Shaping a minibinder against a YigZ family protein

The starting design is a 64-residue minibinder with both strands and a helix, and it has no confidently predicted position on its target, a YigZ family protein from Actinomycetota. All structures and binding outcomes here are computed by a model, not measured.

The target sequence is: MSRPDVSADPLDTVAAPVRVESEVKGSRFIGDLVPVVDLAAADAAIVAARREFSDARHHCTALVIGPDGARQRSNDDGEPSGTAGAPMLAVLRGARLTDVVVVVTRYFGGTLLGTGGLARAYGGAVTDAVAAATRLRRRTVRRVAVHTRHEDAGRLEHRLRIWAGARGQVEVAPGTYDAEGARFELALLPEASDALHTLLAEDGGAVHLDELGTALRRSPVDGA

The starting binder is: MNFETDVRILRNKKGEIIAIIRVVKDDKGEFLSGYIILIKDGKYKIKPLKSMKEVDEIEDELLQ

Computed backbone of the complex, before any changes:
């Protein structure tokens, strides 16, 4: 079974903020991986981490922003150059993430780690945060409108919403109604197309489908 | 002395690096120096940057 070519190399984001902690030779590392829609949101997340952990000497950061990950930044925040931000950014890139910022806050534990030790600790904190995150994938969806008569609308809407809730492969917008009947907009992943046709055929009501084009949607990787 | 280095990497839609911006800031977070490496067809041009305003402007221009 082959899928339509929706995206050859997608970048994911994360569904919700994740915090992890680790300890290396007494030093404590707190990793915050946060989904962000733009640079302003990323800056706000960095400021928030600095305020929460205002007594820490280092709040190192890395971020990737944009649908193609075109904006990438790293900052060592007082660690030796290249020992924190760069390893952190490398993990985000290797995980193929975008629209995220990660902040790793470090409390020094009395034992020096060296540049290699720092790179592994900062990179490891981000690796742990990525592993704990729920990923959201950008997928191309097919947009359709289903038109039906008033007498069929309630039954059809109920069935569409049960189907959508069970699978995560389709979203159903709130219905709109006029003198002629009801209209339900759907956004479908490609693998849901056959199921829609089956559902409509089993419903038995008179329906008309309009193709509305395609769009990008973020959906859970595990649930899709 | 506690200088801070910001690194920004700009990529095109193919994922290729088109620019690297490096900024050095003082311990108060104020701009001290910076430069951009522009990358096209495997060739490099290096240009100094004189302020954070210039850094932000060139980044946005390149990603338009």
């Amino acid at each position: 079974m082959s899928r339509p070519d929706v995206s050859a190399d997608p970048l994911d984001t994360v569904a919700a903020p994740v915090r992890v902690e680790s300890e290396v030779k007494g030093s404590r590392f707190i990793g915050d991986l946060v989904p962000v829609v733009d640079l302003a949101a990323a800056d706000a997340a960095i400021v928030a981490a600095r305020r929460e952990f205002s007594d820490a000497r280092h709040h190192c950061t890395a971020l990737v922003i944009g649908p193609d990950g075109a904006r990438q930044r790293s900052n060592d925040d007082g660690e030796p150059s290249g020992t924190a931000g760069a390893p952190m950014l490398a993990v985000l890139r290797g995980a193929r993430l975008t629209d995220v910022v990660v902040v790793v806050t470090r409390y020094f534990g009395g034992t020096l780690l060296g540049t290699g030790g720092l790179a592994r600790a900062y990179g490891g904190a981000v690796t742990d945060a990525v592993a704990a995150a729920t990923r959201l994938r950008r997928r191309t969806v097919r947009r359709v409108a289903v038109h039906t008569r008033h007498e069929d609308a309630g039954r059809l809407e109920h069935r569409l919403r049960i189907w959508a809730g069970a699978r995560g492969q389709v979203e159903v917008a709130p219905g709109t109604y006029d003198a002629e009947g009801a209209r339900f907009e759907l956004a479908l992943l490609p693998e849901a197309s056959d199921a829609l046709h089956t559902l409509l055929a089993e419903d038995g009501g008179a329906v008309h489908l309009d193709e509305l084009g395609t769009a990008l949607r973020r959906s859970p990787v595990d649930g899709a | 002395m506690n200088f801070e280095t910001d690194v920004r990497i700009l990529r095109n839609k193919k994922g290729e690096i088109i620019a690297i911006i490096r900024v050095v800031k003082d311990d108060k977070g104020e701009f001290l120096s910076g430069y951009i490496i522009l990358i096209k067809d495997g060739k490099y041009k290096i240009k100094p940057l004189k302020s954070m305003k210039e850094v932000d402007e060139i980044e946005d221009e390149l990603l338009q």

Each variant is built on the best design so far, called the parent sequence, and compared with it. Changes always refer to the binder.

Does predicted binding go up, go down or stay flat after R8I and L63S? Down. The first strand trades a positive charge for a branched hydrocarbon, and the helix trades a leucine for a small polar residue. Neither design docks convincingly, so no contacts explain the drop.

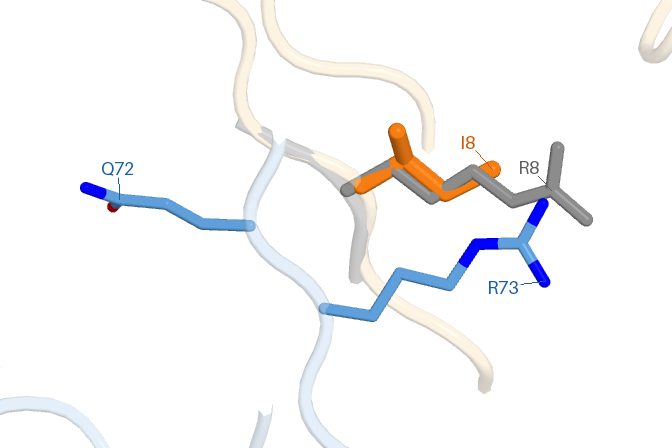
R8I near the target's Gln72 and Arg73, with the old side chain in gray, the new one in orange and target residues in blue. In every panel, a dashed line is a polar contact in that particular model; only those that persist from model to model count as bonds in the text.

Were the binder to carry R8K and L10H, how would it fare? Likely worse than the parent sequence. Lysine keeps the charge at position 8 and histidine makes the same strand more polar, but the binder's placement remains uncertain.

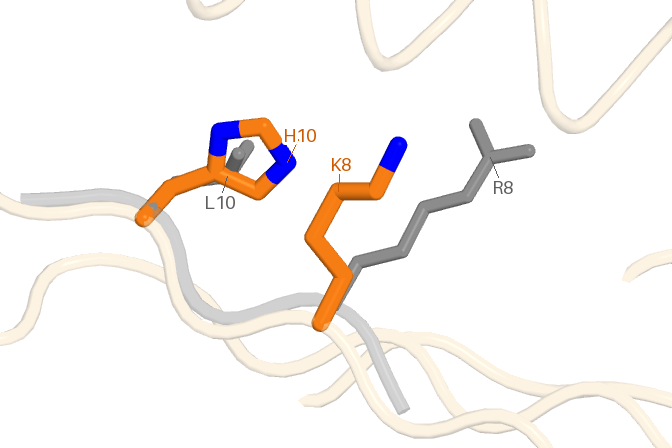
R8K and L10H, with no target residue close enough to draw.

Is the variant with R11Q, R22H and D60F a weaker or stronger partner? Weaker, the model suggests. Two strands each lose an arginine and the helix swaps an acid for an aromatic ring, without producing a dependable interface.

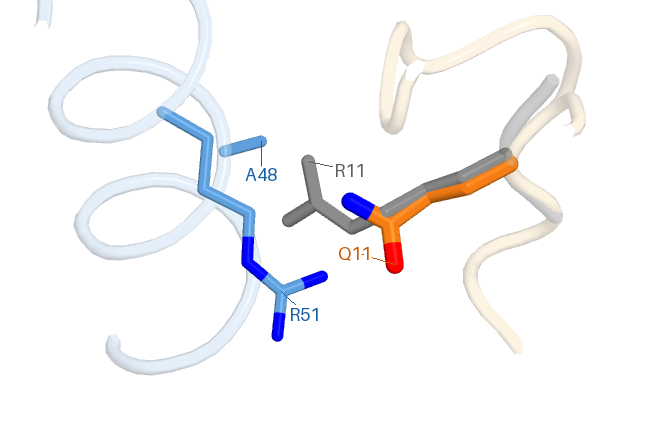
R11Q with the target's Ala48 and Arg51.

Which way does predicted binding move with L10R and D60N? Down. Adding an arginine to the first strand and neutralizing a helix aspartate both make the binder more positive, and it still finds no clear site.

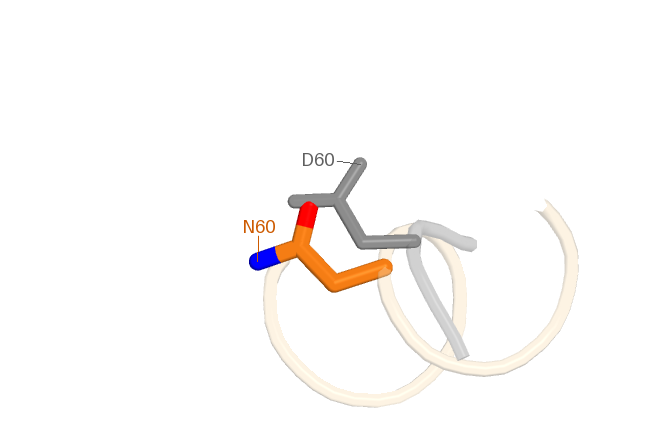
D60N, with no target residue close enough to draw.

How would a binder with V7L, R8D and R11L fare? Likely on par with the parent sequence, which stays in place. The first strand sheds both arginines and gains an acid, yet that is not enough to settle the binder on the target.

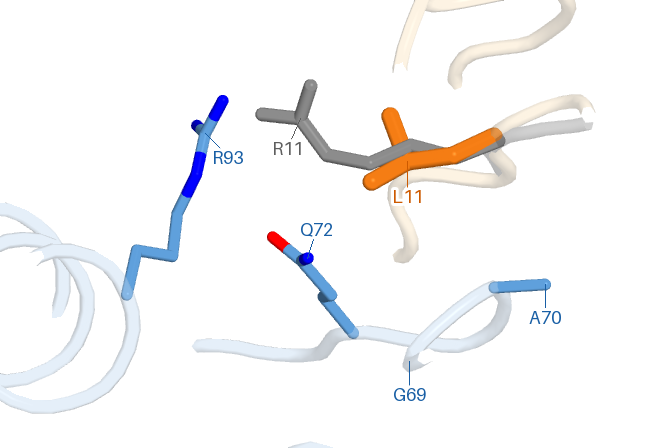
R11L with the target's Gly69, Ala70, Gln72 and Arg93.

Do V7A and E59D make a weaker or stronger partner? Weaker, by prediction. Each shortens a side chain, one in the first strand and one in the helix, and there are no trustworthy contacts to compare.

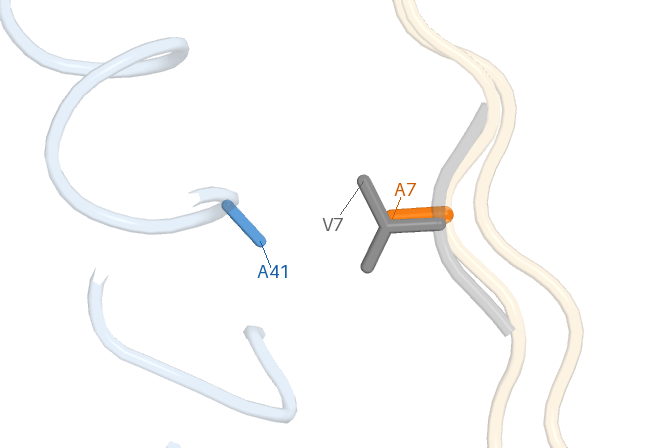
V7A with the target's Ala41.

Is predicted binding up, down or flat after D6S and E59Y? Down. The strand and the helix each give up a negative charge for a hydroxyl-bearing side chain, and the docking stays unresolved.

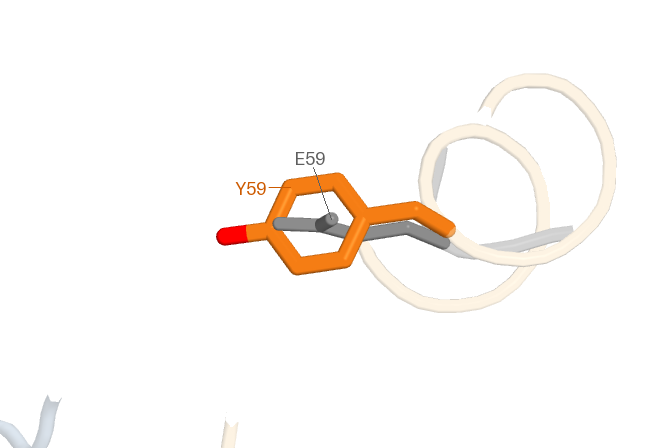
E59Y, with no target residue close enough to draw.

What if the binder carried I9F and L10I? It would likely do worse. These neighbors in the first strand stay hydrophobic while changing shape, and again no reliable placement emerges.

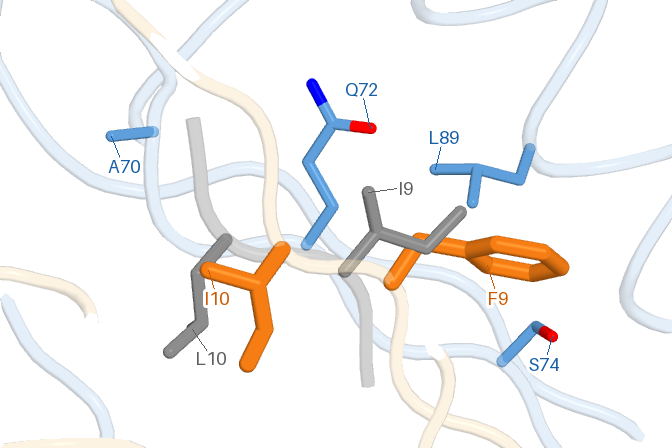
I9F and L10I with the target's Ala70, Gln72, Ser74 and Leu89.

Is the variant with L10F, R11L and R22K weaker or stronger? Weaker, in the model. The first strand becomes greasier and the second keeps its charge, but the arrangement of the two proteins is too uncertain to say why that hurts.

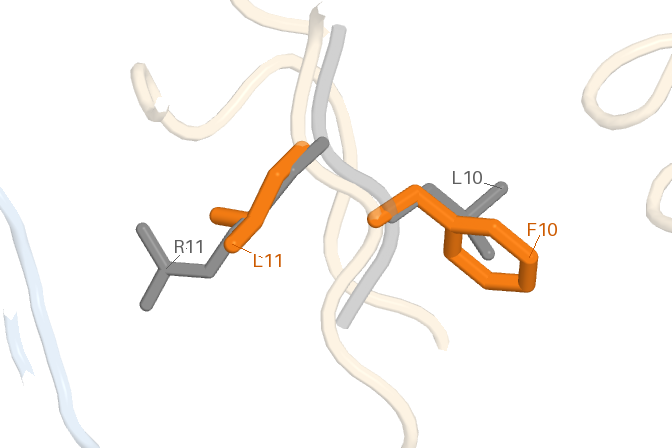
R11L and L10F, with no target residue close enough to draw.

Where does predicted binding go with R11N and E59Y? Down. A positive charge leaves the strand and a negative one leaves the helix, with no credible interface resulting. The starting design is still the parent sequence.

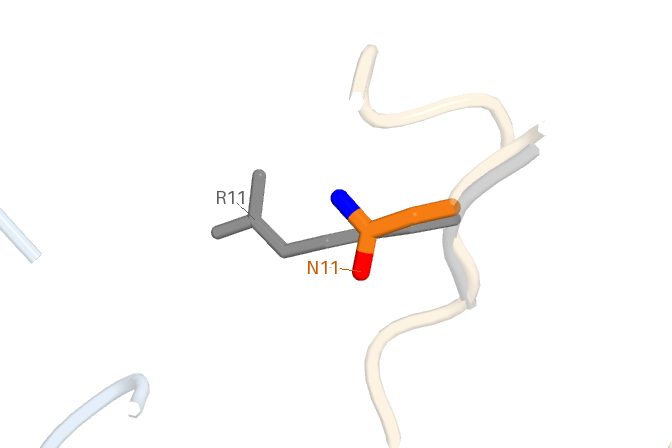
R11N, with no target residue close enough to draw.

Were the binder to carry E4S and D6E, how would it do? Likely far better, and this becomes the parent sequence. The binder now has a defined position, with its first strand alongside the target strand that runs from Arg71 to Asn75. The binder's Ile9 makes a backbone hydrogen bond with the target's Gln72, while Glu59 and Asp60 on its helix form salt bridges to the target's Arg71, with Glu59 also reaching Arg73.

The new side chains touch only lightly: Ser4 brushes the target's Asn75, Asp77 and Gly78, and Glu6 grazes Arg73, Ser74 and Asn75. Removing an acid near Asp77 may relieve repulsion, and a longer acid may better suit Arg73, but the two effects cannot be separated.

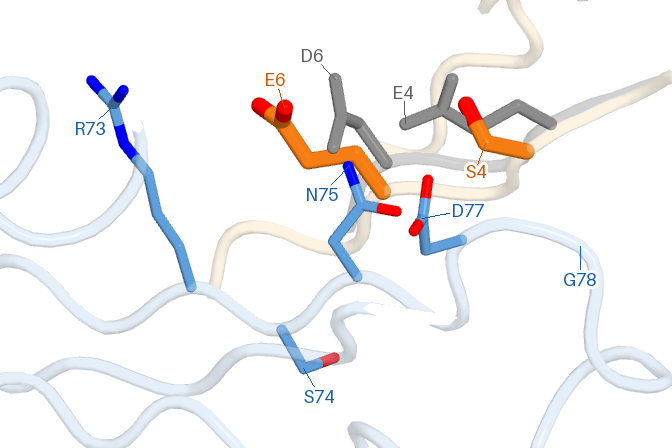
E4S and D6E with the target's Arg73, Ser74, Asn75, Asp77 and Gly78.

Is the variant with E6D and L63M a weaker or stronger partner? Weaker, the prediction says. The shorter Asp6 packs against and hydrogen bonds to the target's Asn75. Met63 keeps the leucine's contact with the target's Arg71 and adds Ala70, and the binder's Leu10 now rests on Arg71 too. These apparent gains do not explain the decline, although Asp6 no longer grazes Arg73 as the glutamate does.

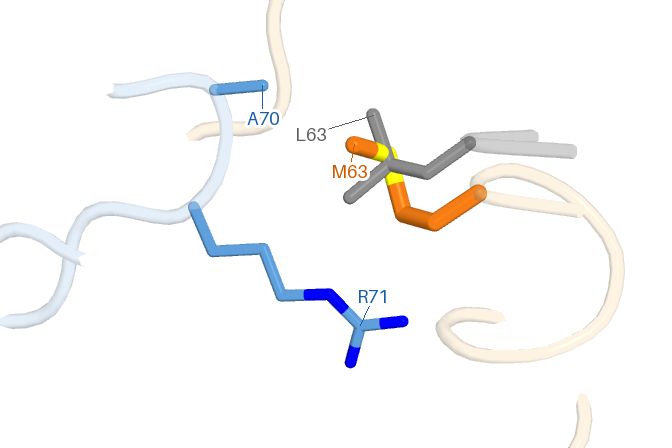
L63M with the target's Ala70 and Arg71.

Does predicted binding rise, fall or hold after F3Y, I9V and D60E? It falls sharply, and the binder loses its defined position. In the parent sequence, Phe3 skims the target's Gly78, Ile9 pairs with Gln72 through the backbone, and Asp60 forms a salt bridge with Arg71. All three changes are chemically mild, so the fit may be sensitive to side chain size, but none can be singled out.

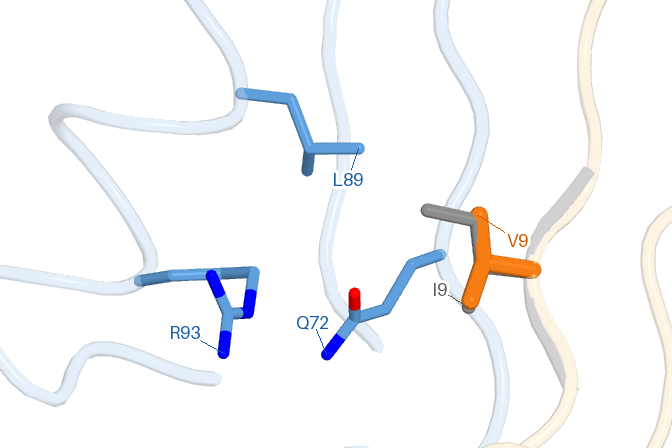
I9V with the target's Gln72, Leu89 and Arg93.

How would the binder fare with L10V and D60L? Likely far worse, with its placement again in doubt. The parent's Leu10 only grazes the target's Ala70, whereas Asp60 pairs with the charge of Arg71, which leucine cannot do. That lost salt bridge is a plausible cause, though the smaller Val10 may contribute.

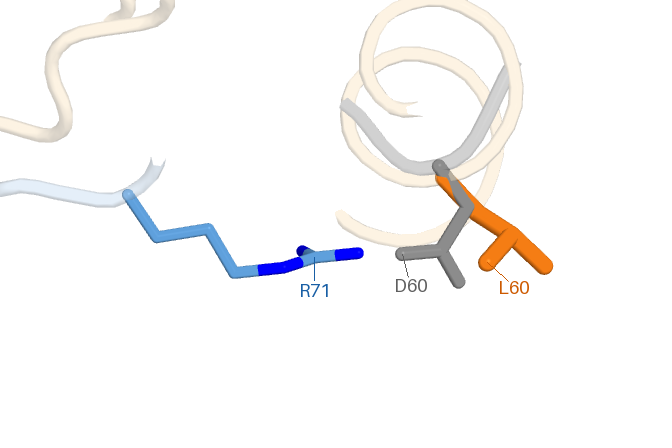
D60L with the target's Arg71.

Do M1D, R22K and E59A make a weaker or stronger partner? Much weaker, by prediction, with no reliable docking. In the parent sequence, Met1 has no steady contact and Arg22 just reaches the target's Ser81. Glu59, however, lies against the target's Arg71 and forms salt bridges with both it and Arg73. Alanine has neither the charge nor the reach, making it the likeliest culprit of the three.

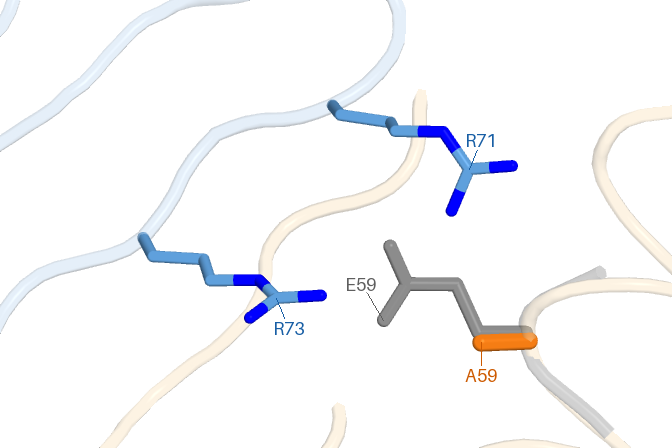
E59A with the target's Arg71 and Arg73.

Is predicted binding up, down or flat with R8T and R11F? Up, and both changes pass into the parent sequence. The binder's Arg8 packs against the target's Arg73, placing two positive charges together, while neutral Thr8 hydrogen bonds to it instead. The binder's Arg11 has a similar conflict with the target's Arg93. Phe11 gives up that contact and a hydrogen bond to Gln72, but keeps the backbone bond to Ala70 and packs against both Ala70 and Gln72.

Elsewhere, the binder's Glu6 settles against the target's Arg73 and Asn75, hydrogen bonding to the latter, while Glu59 loses its packing on Arg71. Less repulsion probably helps. Since removing both arginines brings no gain in the V7L, R8D, R11L variant, the benefit seems to depend on the replacements or on the binder already being seated.

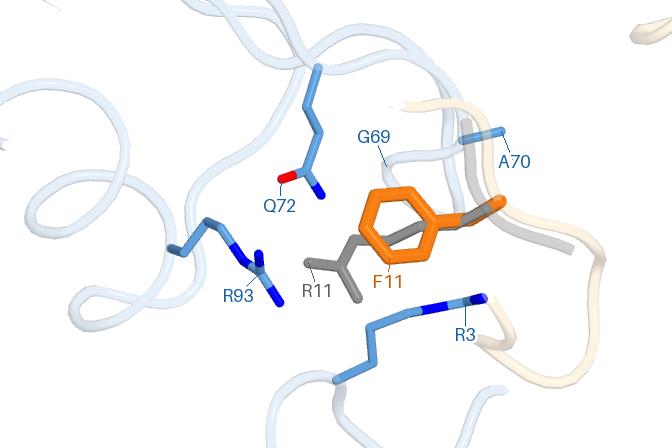
R11F with the target's Arg3, Gly69, Ala70, Gln72 and Arg93.

Were the binder to carry F3L, L10M and N12S, how would it compare? Likely worse. Phe3, in a loop, makes a backbone hydrogen bond with the target's Gly78 in this parent sequence, and Leu3 keeps only a light touch. Met10 lies against the target's Arg71 just as leucine does. Ser12, in another loop, loses the hydrogen bond involving backbone that links Asn12 to the target's Arg3. Losing anchors at both ends of the strand may account for the drop.

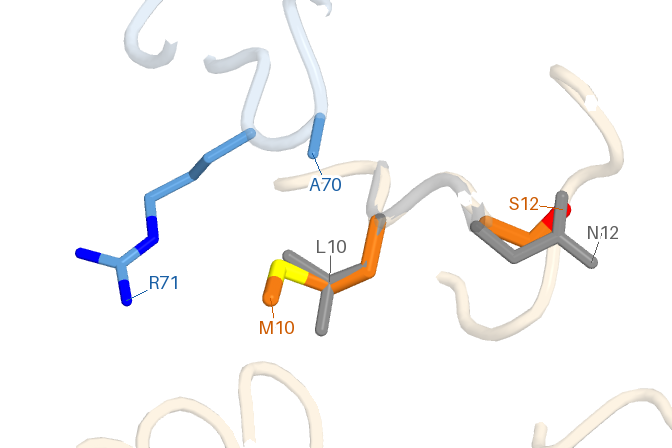
L10M and N12S with the target's Ala70 and Arg71.

Is the variant with F3L, T5R and V55A a weaker or stronger partner? Stronger, the model suggests, and it is kept. Leu3 again loses the bond to the target's Gly78, so that loss is evidently tolerable in this combination. Arg5 retains threonine's backbone hydrogen bond with the target's Asp76, and helix position 55 has no steady contact before or after.

The new contacts are next door: the binder's Ser4 hydrogen bonds to Asn75 and Glu6 forms a salt bridge with Arg73, while Arg22 loses a hydrogen bond to the target's Ser81. A positive charge may suit the region around Asp76 and Asp77, but Arg5 shows no salt bridge, and no single change can take the credit.

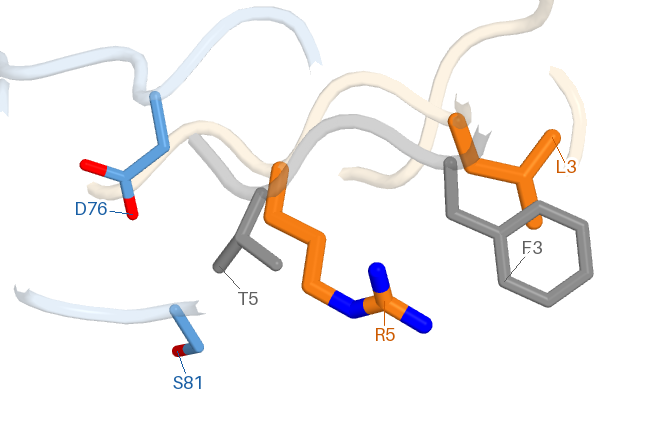
T5R and F3L with the target's Asp76 and Ser81.

That variant is the best design overall, carrying F3L, E4S, T5R, D6E, R8T, R11F and V55A. It has a confidently modelled interface and is predicted to bind far better than the start.

Its sequence is: MNLSREVTILFNKKGEIIAIIRVVKDDKGEFLSGYIILIKDGKYKIKPLKSMKEADEIEDELLQ

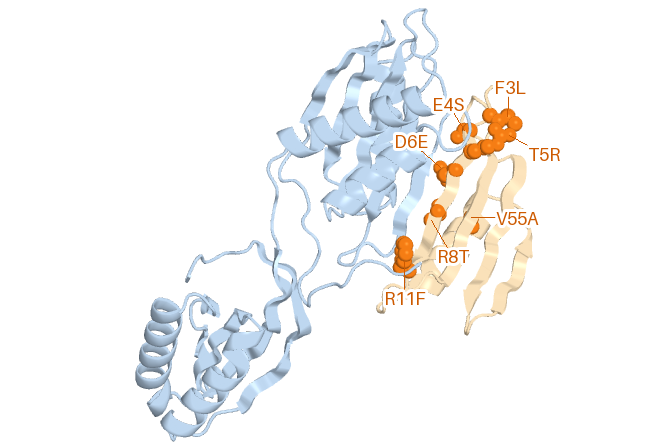
The final complex, with the target in pale blue, the binder in pale orange and side chains that differ from the start as orange spheres.

For this target, the predictions favor a binder strand laid along the target's own, with backbone hydrogen bonds from binder positions 5, 7, 9 and 11 to Asp76, Ser74, Gln72 and Ala70, respectively. Along that strand they favor a small polar Ser4 for the target's Asn75, a long acidic Glu6 for Arg73 and Asn75, a neutral hydrogen-bonding Thr8 for Arg73, a hydrophobic Leu10 against Arg71, and an aromatic Phe11 over Ala70 and Gln72. The helix completes the interface, with acidic Glu59 meeting both target arginines, Asp60 pairing with Arg71, and Leu63 packing against it.

The predictions argue against positive charges facing the target's Arg73 and Arg93, and against stripping the acids from binder positions 59 and 60. Even mild substitutions at Glu6, Ile9, Leu10, Asp60 and Leu63 deserve caution, though each appears only in combination with other changes.